One arginine stands out on the face of serine acetyltransferase, from Bacteroidales, that this binder covers: a positive charge set among phenylalanines, leucines and isoleucines. The binder is a small helical protein of 86 residues.

Target sequence: MTKNHYKSRKSIKYNLFFTFVYLMLIFPEFRNIFYMRMGRFWRYLLFWFPPLSTLHIWTPSARIGGGLYIGHGWGTVINAYRIGRNCVIGQNCTIGSRNLKEPVLEDNVKVWAHAVVLGDIVVEENSNIGAGAVVVKNVPKSSVVVPAKSSIIRMNGEKVNILL
Starting binder sequence: SRLEEFVSILKANGIDPELVDATKAEAQAEGYSDRIIRTIIFIKAMKAYYDEVAEDAEDEEDEEFLEDLADLIDDFEANLAYLKAQ

Predicted starting complex, target first:
């Protein structure tokens, strides 16, 4: 009796959370937030929420500050050592290790679509990593990083250098 | 509409209908998009739920859940700020 009443009370107390879970799954703008935070809620929930097949978050949620926004999330791999508060990470991003060491993203860092951030580096607070940029060195605070422009380096078999 | 579907699900599952309707009307009056309106309603609903759980918190597991829920609410606040800045 007591076990059943306790189980029923906990079930009732946390029952409404499943409604929030359901809404986070079926509305795209919420879904990535739930996948990012799912690990913290696992002990309170059953094993019913598989991760997105194309979004891989290897950074433990305990090392991810609150307010993280993951735009769309398709093709994104997140394996930072730590992520600060209020960061933004777009789709098709790679935040990953290099030589078994992972980057740190400080507070308010934005990593736009298709950007790559690798290795034992710090992207300091309030910095923007522009779409398609490849970052393998530290980024000072309040910086804007842009990708290298494309160049035509061969045309009709001949070497050229035409910036696009 | 997807907004009405969202609202219907919240109301059907025990979220205060007056809270939902008042929040929707206020956000619509501000001219926000449906995506922003859904996010505003979601945050308000989660905060109301937080308060209900906090009122009945009995043990450390409840307090840990509340801390995790607070971080989740913060994530949605950041999401809202991002959407408003687009």
């Amino acid at each position: 009796m007591t076990k059943n009443h306790y189980k029923s009370r906990k079930s009732i107390k946390y029952n409404l959370f499943f409604t929030f879970v359901y809404l986070m799954l079926i509305f795209p703008e919420f879904r990535n937030i739930f996948y990012m935070r799912m690990g913290r809620f696992w002990r309170y929930l059953l094993f019913w929420f598989p991760p997105l097949s194309t979004l891989h978050i290897w950074t433990p949620s305990a090392r991810i500050g609150g307010g993280l926004y993951i735009g769309h999330g398709w093709g994104t791999v997140i394996n930072a050592y730590r992520i600060g508060r209020n960061c933004v990470i777009g789709q098709n991003c790679t935040i990953g290790s290099r030589n078994l060491k992972e980057p740190v993203l400080e507070d308010n860092v934005k990593v736009w679509a298709h950007a790559v951030v690798l290795g034992d580096i710090v992207v300091e607070e309030n910095s923007n990593i522009g779409a398609g940029a490849v970052v393998v060195k530290n980024v000072p605070k309040s910086s804007v990083v842009v990708p290298a422009k494309s160049s035509i380096i061969r045309m009709n078999g001949e070497k050229v250098n035409i910036l696009l | 509409s997807r907004l009405e579907e969202f609202v219907s699900i919240l109301k059907a599952n025990g979220i205060d209908p007056e809270l939902v309707d008042a929040t929707k009307a206020e956000a619509q009056a501000e001219g926000y998009s449906d995506r922003i309106i859904r996010t505003i309603i979601f945050i308000k609903a989660m905060k109301a739920y937080y308060d209900e759980v906090a009122e009945d918190a009995e043990d450390e597991e409840d307090e840990e859940f509340l801390e995790d829920l607070a971080d989740l609410i913060d994530d949605f606040e950041a999401n809202l700020a991002y959407l408003k800045a687009q």

That arginine is the target's R37, and in the starting design the binder's D75 pairs with it. Nearby, the target offers greasy helix side chains such as F20, L23 and F30, and a glycine-rich loop, G65 to G67. Every structure here is computed, and each effect reported rests on a structure prediction model's score for the interface, not on a measurement; whether any of these designs really binds is unknown. Each mutant is compared with the working design, the best so far, which at first is the starting design.

Problem: Rate D71I plus F76M by predicted binding: helps, hurts, or neutral? Both positions are on the binder's helix 4. D71 forms a salt bridge with the target's R40, and F76 lies against the target's M24, F30 and I33.

Solution: Hurts, by prediction. The model settles on no reliable placement for this mutant, so there are no new contacts to read. Isoleucine cannot pair with R40 and methionine lacks an aromatic ring; either loss may matter, and the pair cannot be separated.

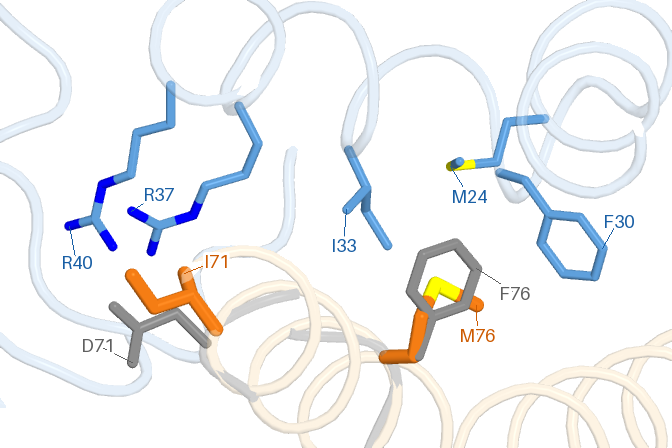
Close-up of D71I and F76M laid onto the earlier design's pose, with the old side chains gray, the new ones orange and the target's M24, F30, I33, R37 and R40 blue. Here and below, any dashes link polar atoms that lie close in one sampled model; the discussion ignores those that don't recur across predictions.

Problem: Would the binder be predicted to bind better or worse after F65V and D74S? On helix 4, F65 touches the target's Y14, F17, F41 and Y44, and its backbone hydrogen-bonds to Y44. D74 forms a salt bridge with the target's R85.

Solution: Worse, apparently, in the prediction. Again no dependable pose emerges. Valine is smaller than phenylalanine and serine carries no charge, so both replacements plausibly give something up, but their shares are unknown.

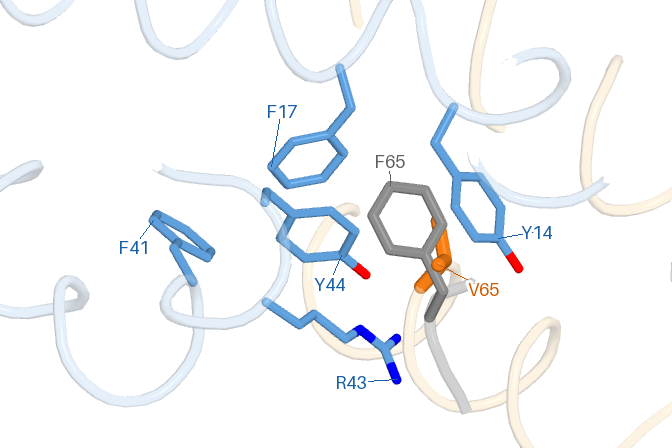
Close-up of F65V with the target's Y14, F17, F41, R43 and Y44.

Problem: True or false: with L10K and V53T, the binder is predicted to bind the target less well than the working design. L10, on helix 1, rests on the target's L23. V53, on helix 3, is only marginally in touch with the target's K13 and Y14.

Solution: False; it is predicted to bind far better now. K10 still lies along L23, and T53 stays at the edge near K13. F42 gains F27, while F6 and I9 lose some contacts. The contact list doesn't explain so large a gain, and the two replacements aren't separated. Both carry forward in the working design.

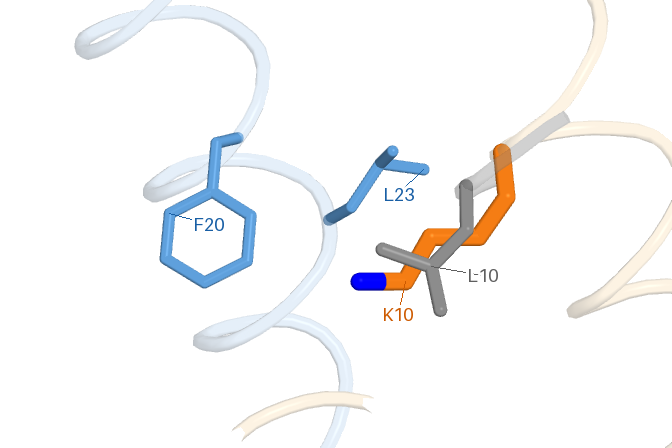
Close-up of L10K with the target's F20 and L23.

Problem: Is A45L harmful or helpful to predicted binding? A45 is on helix 3, where its small side chain sits against the target's F20.

Solution: Harmful, apparently, by prediction. L45 holds no lasting contact with the target, the pose shifts, and helix 1 loses touch through I9, K10 and N13. Leucine is much bulkier than alanine, so there may be too little room for it here.

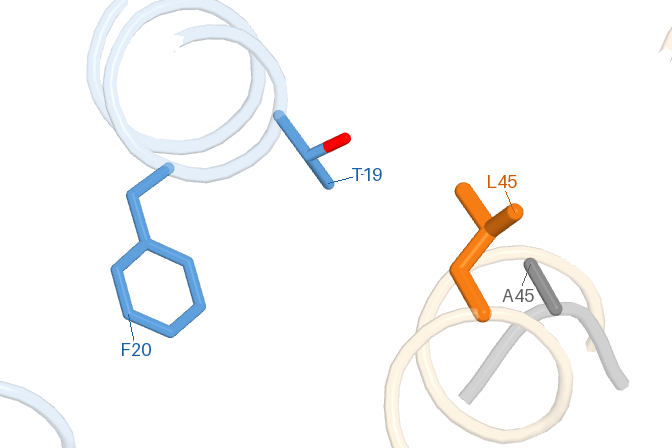
Close-up of A45L with the target's T19 and F20.

Problem: True or false: the F42I plus L66A mutant is predicted to bind the target less tightly than the working design does. F42, on helix 3, touches the target's F20, L23, M24, F27 and F30. L66, on helix 4, has no steady target contact.

Solution: False; predicted binding is roughly equal. I42 keeps F20, M24 and F30, and A66 remains without a steady contact. Y49 gains a hydrogen bond to L16's backbone, while K10 and N13 lose contacts. Isoleucine is still greasy, which may be why the exchange costs little.

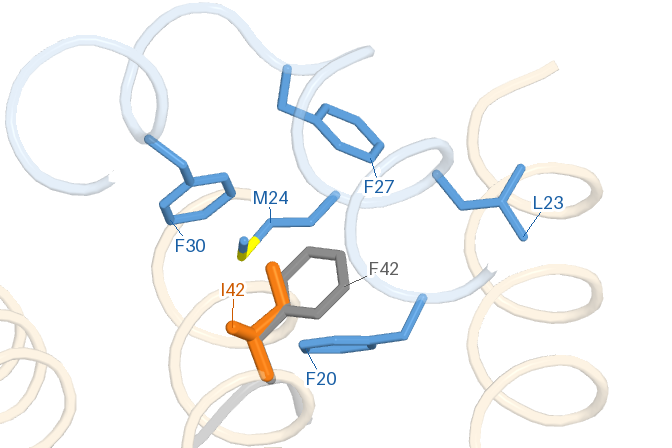
Close-up of F42I with the target's F20, L23, M24, F27 and F30.

Problem: In which direction does Y49F push predicted binding? On helix 3, Y49 hydrogen-bonds through its side chain to the backbone of the target's K13 and lies against F17.

Solution: Nowhere; the prediction stays put. F49 keeps F17 but has no hydroxyl, so the hydrogen bond goes. Elsewhere, E61 gains a salt bridge with the target's K10. The aromatic ring probably matters more here than the hydroxyl.

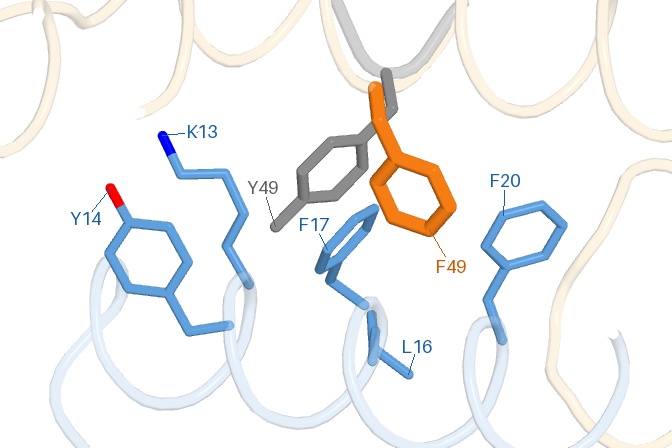
Close-up of Y49F with the target's K13, Y14, L16, F17 and F20.

Problem: Rate T39V by predicted binding: helps, hurts, or neutral? T39, on helix 3, just grazes the target's F30.

Solution: Hurts, by prediction. V39 makes a firmer contact with F30, yet K10 loses L23, R35 loses E29 and F42 loses F30. The local gain perhaps fails to repay those losses: one better greasy contact is no guarantee of a better interface.

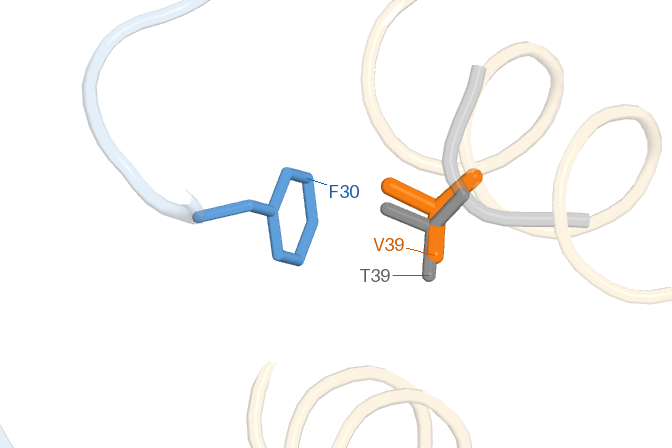
Close-up of T39V with the target's F30.

Problem: Would the binder be predicted to bind better or worse after D71Y? In the working design, D71 on helix 4 forms a salt bridge with the target's R37 and also touches G66.

Solution: Neither; it should be similar, by prediction. Y71 gives up the salt bridge but lies against R37, G65 and G66. A broad aromatic ring can rest well on an arginine, which may offset the lost charge pair.

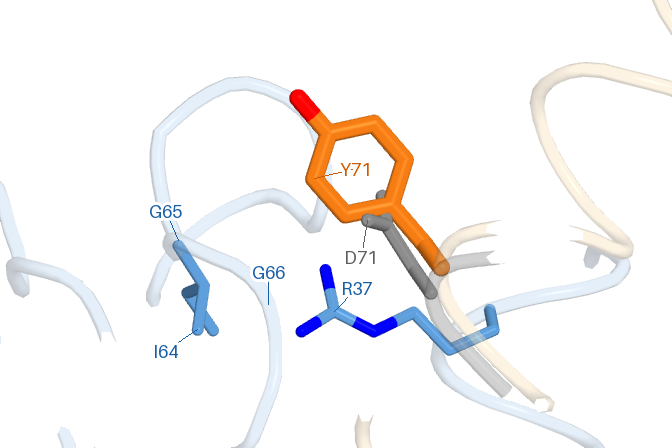
Close-up of D71Y with the target's R37, I64, G65 and G66.

Problem: True or false: with I9F, the binder is predicted to bind the target less well than the working design. I9, on helix 1, sits against the target's L23.

Solution: True, it is predicted to bind less well. F9 reaches F18, T19 and Y22, but the pose shifts. R35 gains a salt bridge with E29, whereas F6, K10 and N13 each lose a contact. The larger ring probably forces helix 1 to resettle.

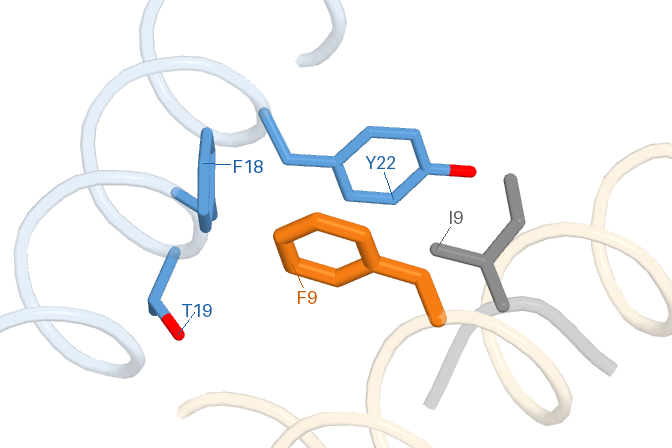
Close-up of I9F, the old binder laid onto the new pose, with the target's F18, T19 and Y22.

Problem: Is D74A plus Y82R harmful or helpful to predicted binding? Both are on helix 4. D74 touches the target's G66 and forms a salt bridge with R85; Y82 lies against Y69 and V88.

Solution: Neither, apparently, in the prediction. A74 keeps G66 without the salt bridge, and R82 keeps Y69 but not V88. The retained contacts may be enough, though one replacement could be masking the other.

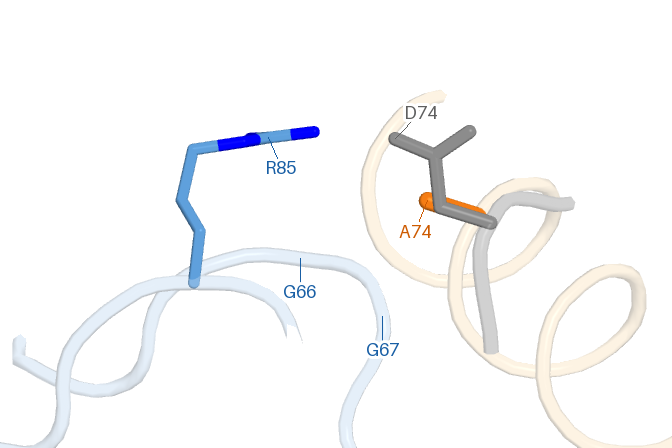
Close-up of D74A with the target's G66, G67 and R85.

Problem: True or false: the F42W plus D74N mutant is predicted to bind the target less tightly than the working design does. F42 touches the target's F20, L23, M24, F27 and F30, while D74 touches G66 and pairs with R85.

Solution: True, it is predicted to bind far less tightly. No trustworthy pose results. Tryptophan may be too large for this spot, and asparagine cannot form the salt bridge, but this mutant alone doesn't say which replacement does the damage.

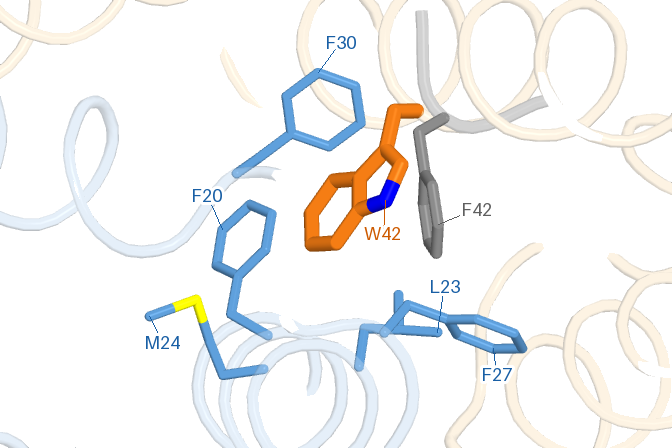
Close-up of F42W with the target's F20, L23, M24, F27 and F30.

Problem: In which direction does F42L push predicted binding? The residue replaced is the same helix 3 phenylalanine, with the same five target neighbors.

Solution: Upward, by prediction. L42 touches T19, L23 and F27 as the pose shifts. I9 now meets Y22, N13 meets F18, and G14's backbone hydrogen-bonds to N15. Leucine stays greasy but is smaller than phenylalanine, which may let helix 1 settle differently. F42L joins L10K and V53T in the working design.

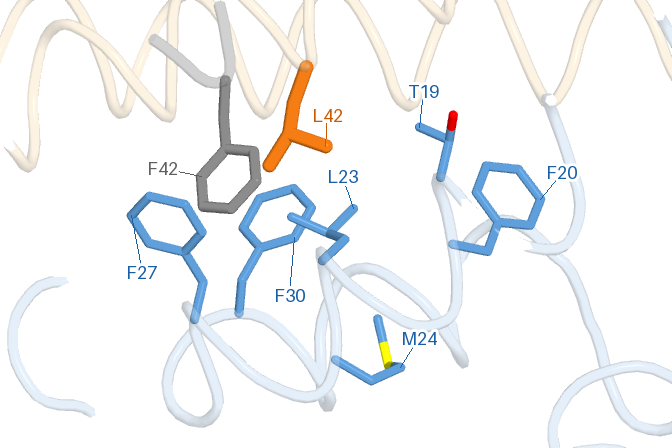
Close-up of F42L with the target's T19, F20, L23, M24, F27 and F30.

Problem: Rate L72F plus D75E by predicted binding: helps, hurts, or neutral? On helix 4, L72 nestles among the target's F20, F30, F34, R37 and M38. D75 touches F30 and I33, pairs with R37, and hydrogen-bonds to the backbone of G67 and L68.

Solution: Hurts, and badly, by prediction. No convincing pose remains. Glutamate keeps the charge but is longer, and phenylalanine is bulkier than leucine; size may be the trouble at either position, or both.

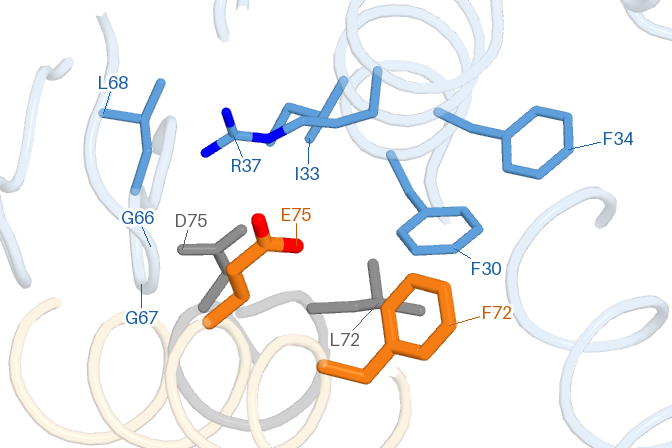
Close-up of L72F and D75E with the target's F30, I33, F34, R37, G66, G67 and L68.

Problem: Would the binder be predicted to bind better or worse after M46K? M46, on helix 3, rests on the target's F20.

Solution: Worse, by a wide margin, in the prediction, with no pose to rely on. Lysine brings a positive charge to a place where a greasy side chain meets an aromatic ring, a likely mismatch.

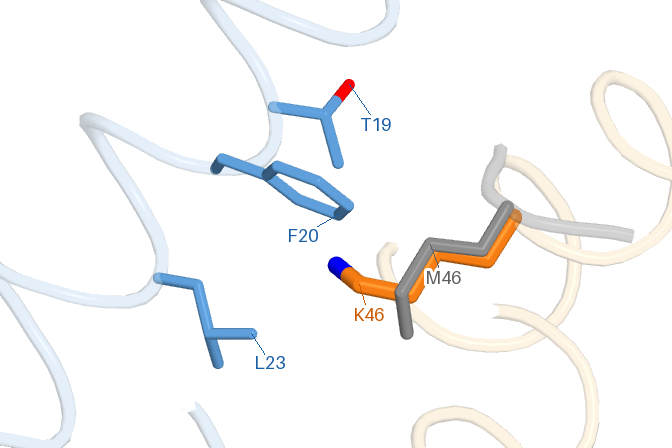
Close-up of M46K laid onto the earlier design's pose, with the target's T19, F20 and L23.

Problem: True or false: with F65M, the binder is predicted to bind the target less well than the working design. F65, on helix 4, now lies against the target's L16 and M38.

Solution: True, it is predicted to bind far less well. M65 finds no stable target contact, the pose shifts, and contacts made by N13, G14 and L42 disappear. Methionine is greasy too, so the aromatic ring itself may be what counts.

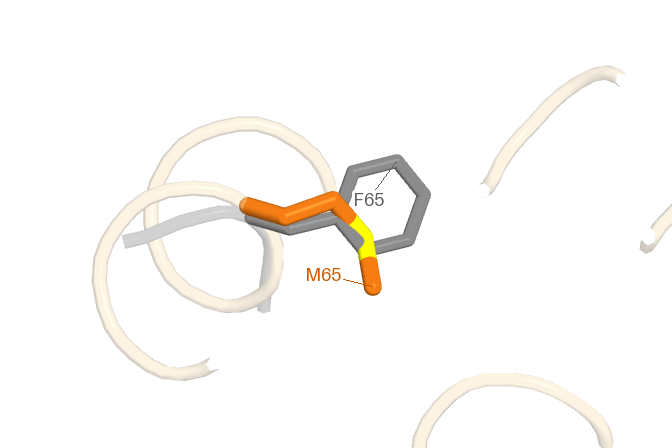
Close-up of F65M, the old binder laid onto the new pose, with no target residue close enough to be drawn.

Problem: Is I9A plus E52D harmful or helpful to predicted binding? I9, on helix 1, touches the target's Y22; E52, on helix 3, touches I12.

Solution: Harmful, apparently, and strongly so by prediction. A9 only brushes L23 and D52 has no steady contact. The pose shifts, and D56 loses its salt bridge with R9. Both new side chains are shorter, which may leave gaps, but the two effects remain tangled.

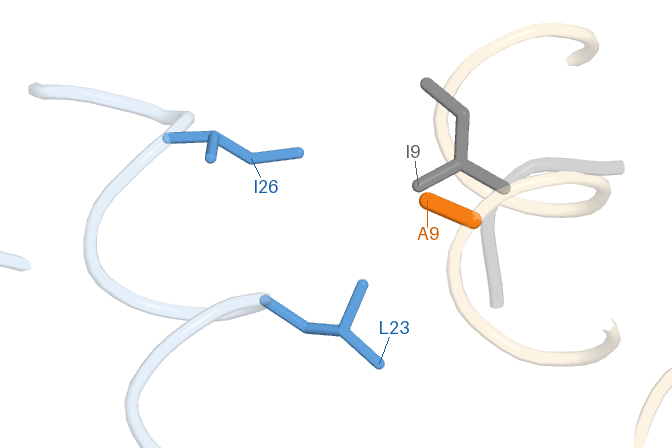
Close-up of I9A, the old binder laid onto the new pose, with the target's L23 and I26.

Problem: True or false: the D74N mutant is predicted to bind the target less tightly than the working design does. D74 touches the target's G66 and forms a salt bridge with R85.

Solution: True, it is predicted to bind far less tightly. N74 keeps G66 but, being neutral, loses the salt bridge. The pose shifts, with contacts both gained and lost. The missing charge pair can't be the whole story, since D74A, tried with Y82R in an earlier working design, loses it too and holds level.

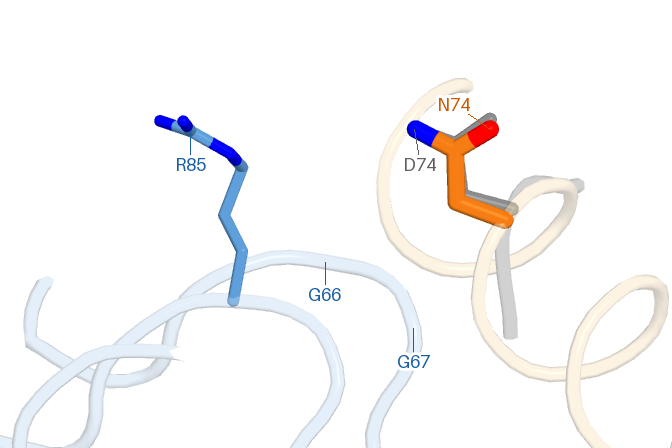
Close-up of D74N with the target's G66, G67 and R85.

The best design overall is therefore the one carrying L10K, V53T and F42L, predicted to bind far better than the start.

Final binder sequence: SRLEEFVSIKKANGIDPELVDATKAEAQAEGYSDRIIRTIILIKAMKAYYDETAEDAEDEEDEEFLEDLADLIDDFEANLAYLKAQ

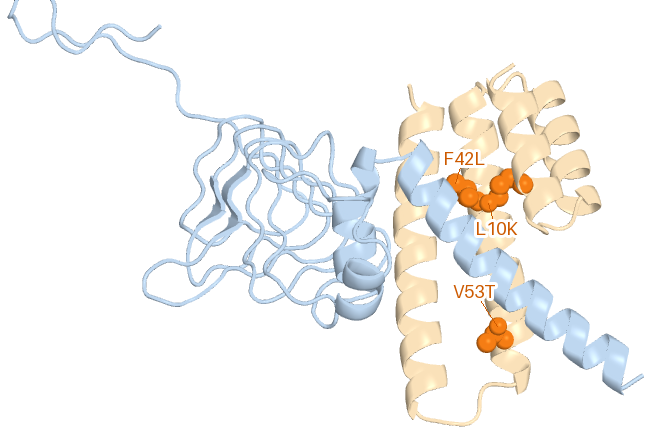
The whole final complex, with the target pale blue, the binder pale orange and the side chains that differ from the start shown as orange spheres.

What does this target want from a binder? The predictions favor a helix 3 with greasy side chains against F20, L23 and F27: leucine at 42, where isoleucine merely matches phenylalanine, and methionine rather than lysine at 46. They favor small alanine at 45, threonine over valine at 39, and an aromatic ring at 49, with or without its hydroxyl. On helix 1, isoleucine at 9 does better than phenylalanine, and probably better than alanine, which was tried only alongside E52D. Lysine at 10 is welcome at least together with threonine at 53.

On helix 4, they favor phenylalanine at 65, and L72 and D75 left as they are, the latter facing R37, though those two were only changed together. At 71, aspartate and tyrosine serve equally. At 74, aspartate is the safe choice and asparagine the one to avoid. Above all, the predictions advise against bulk where the fit is close and against charge where the target is greasy.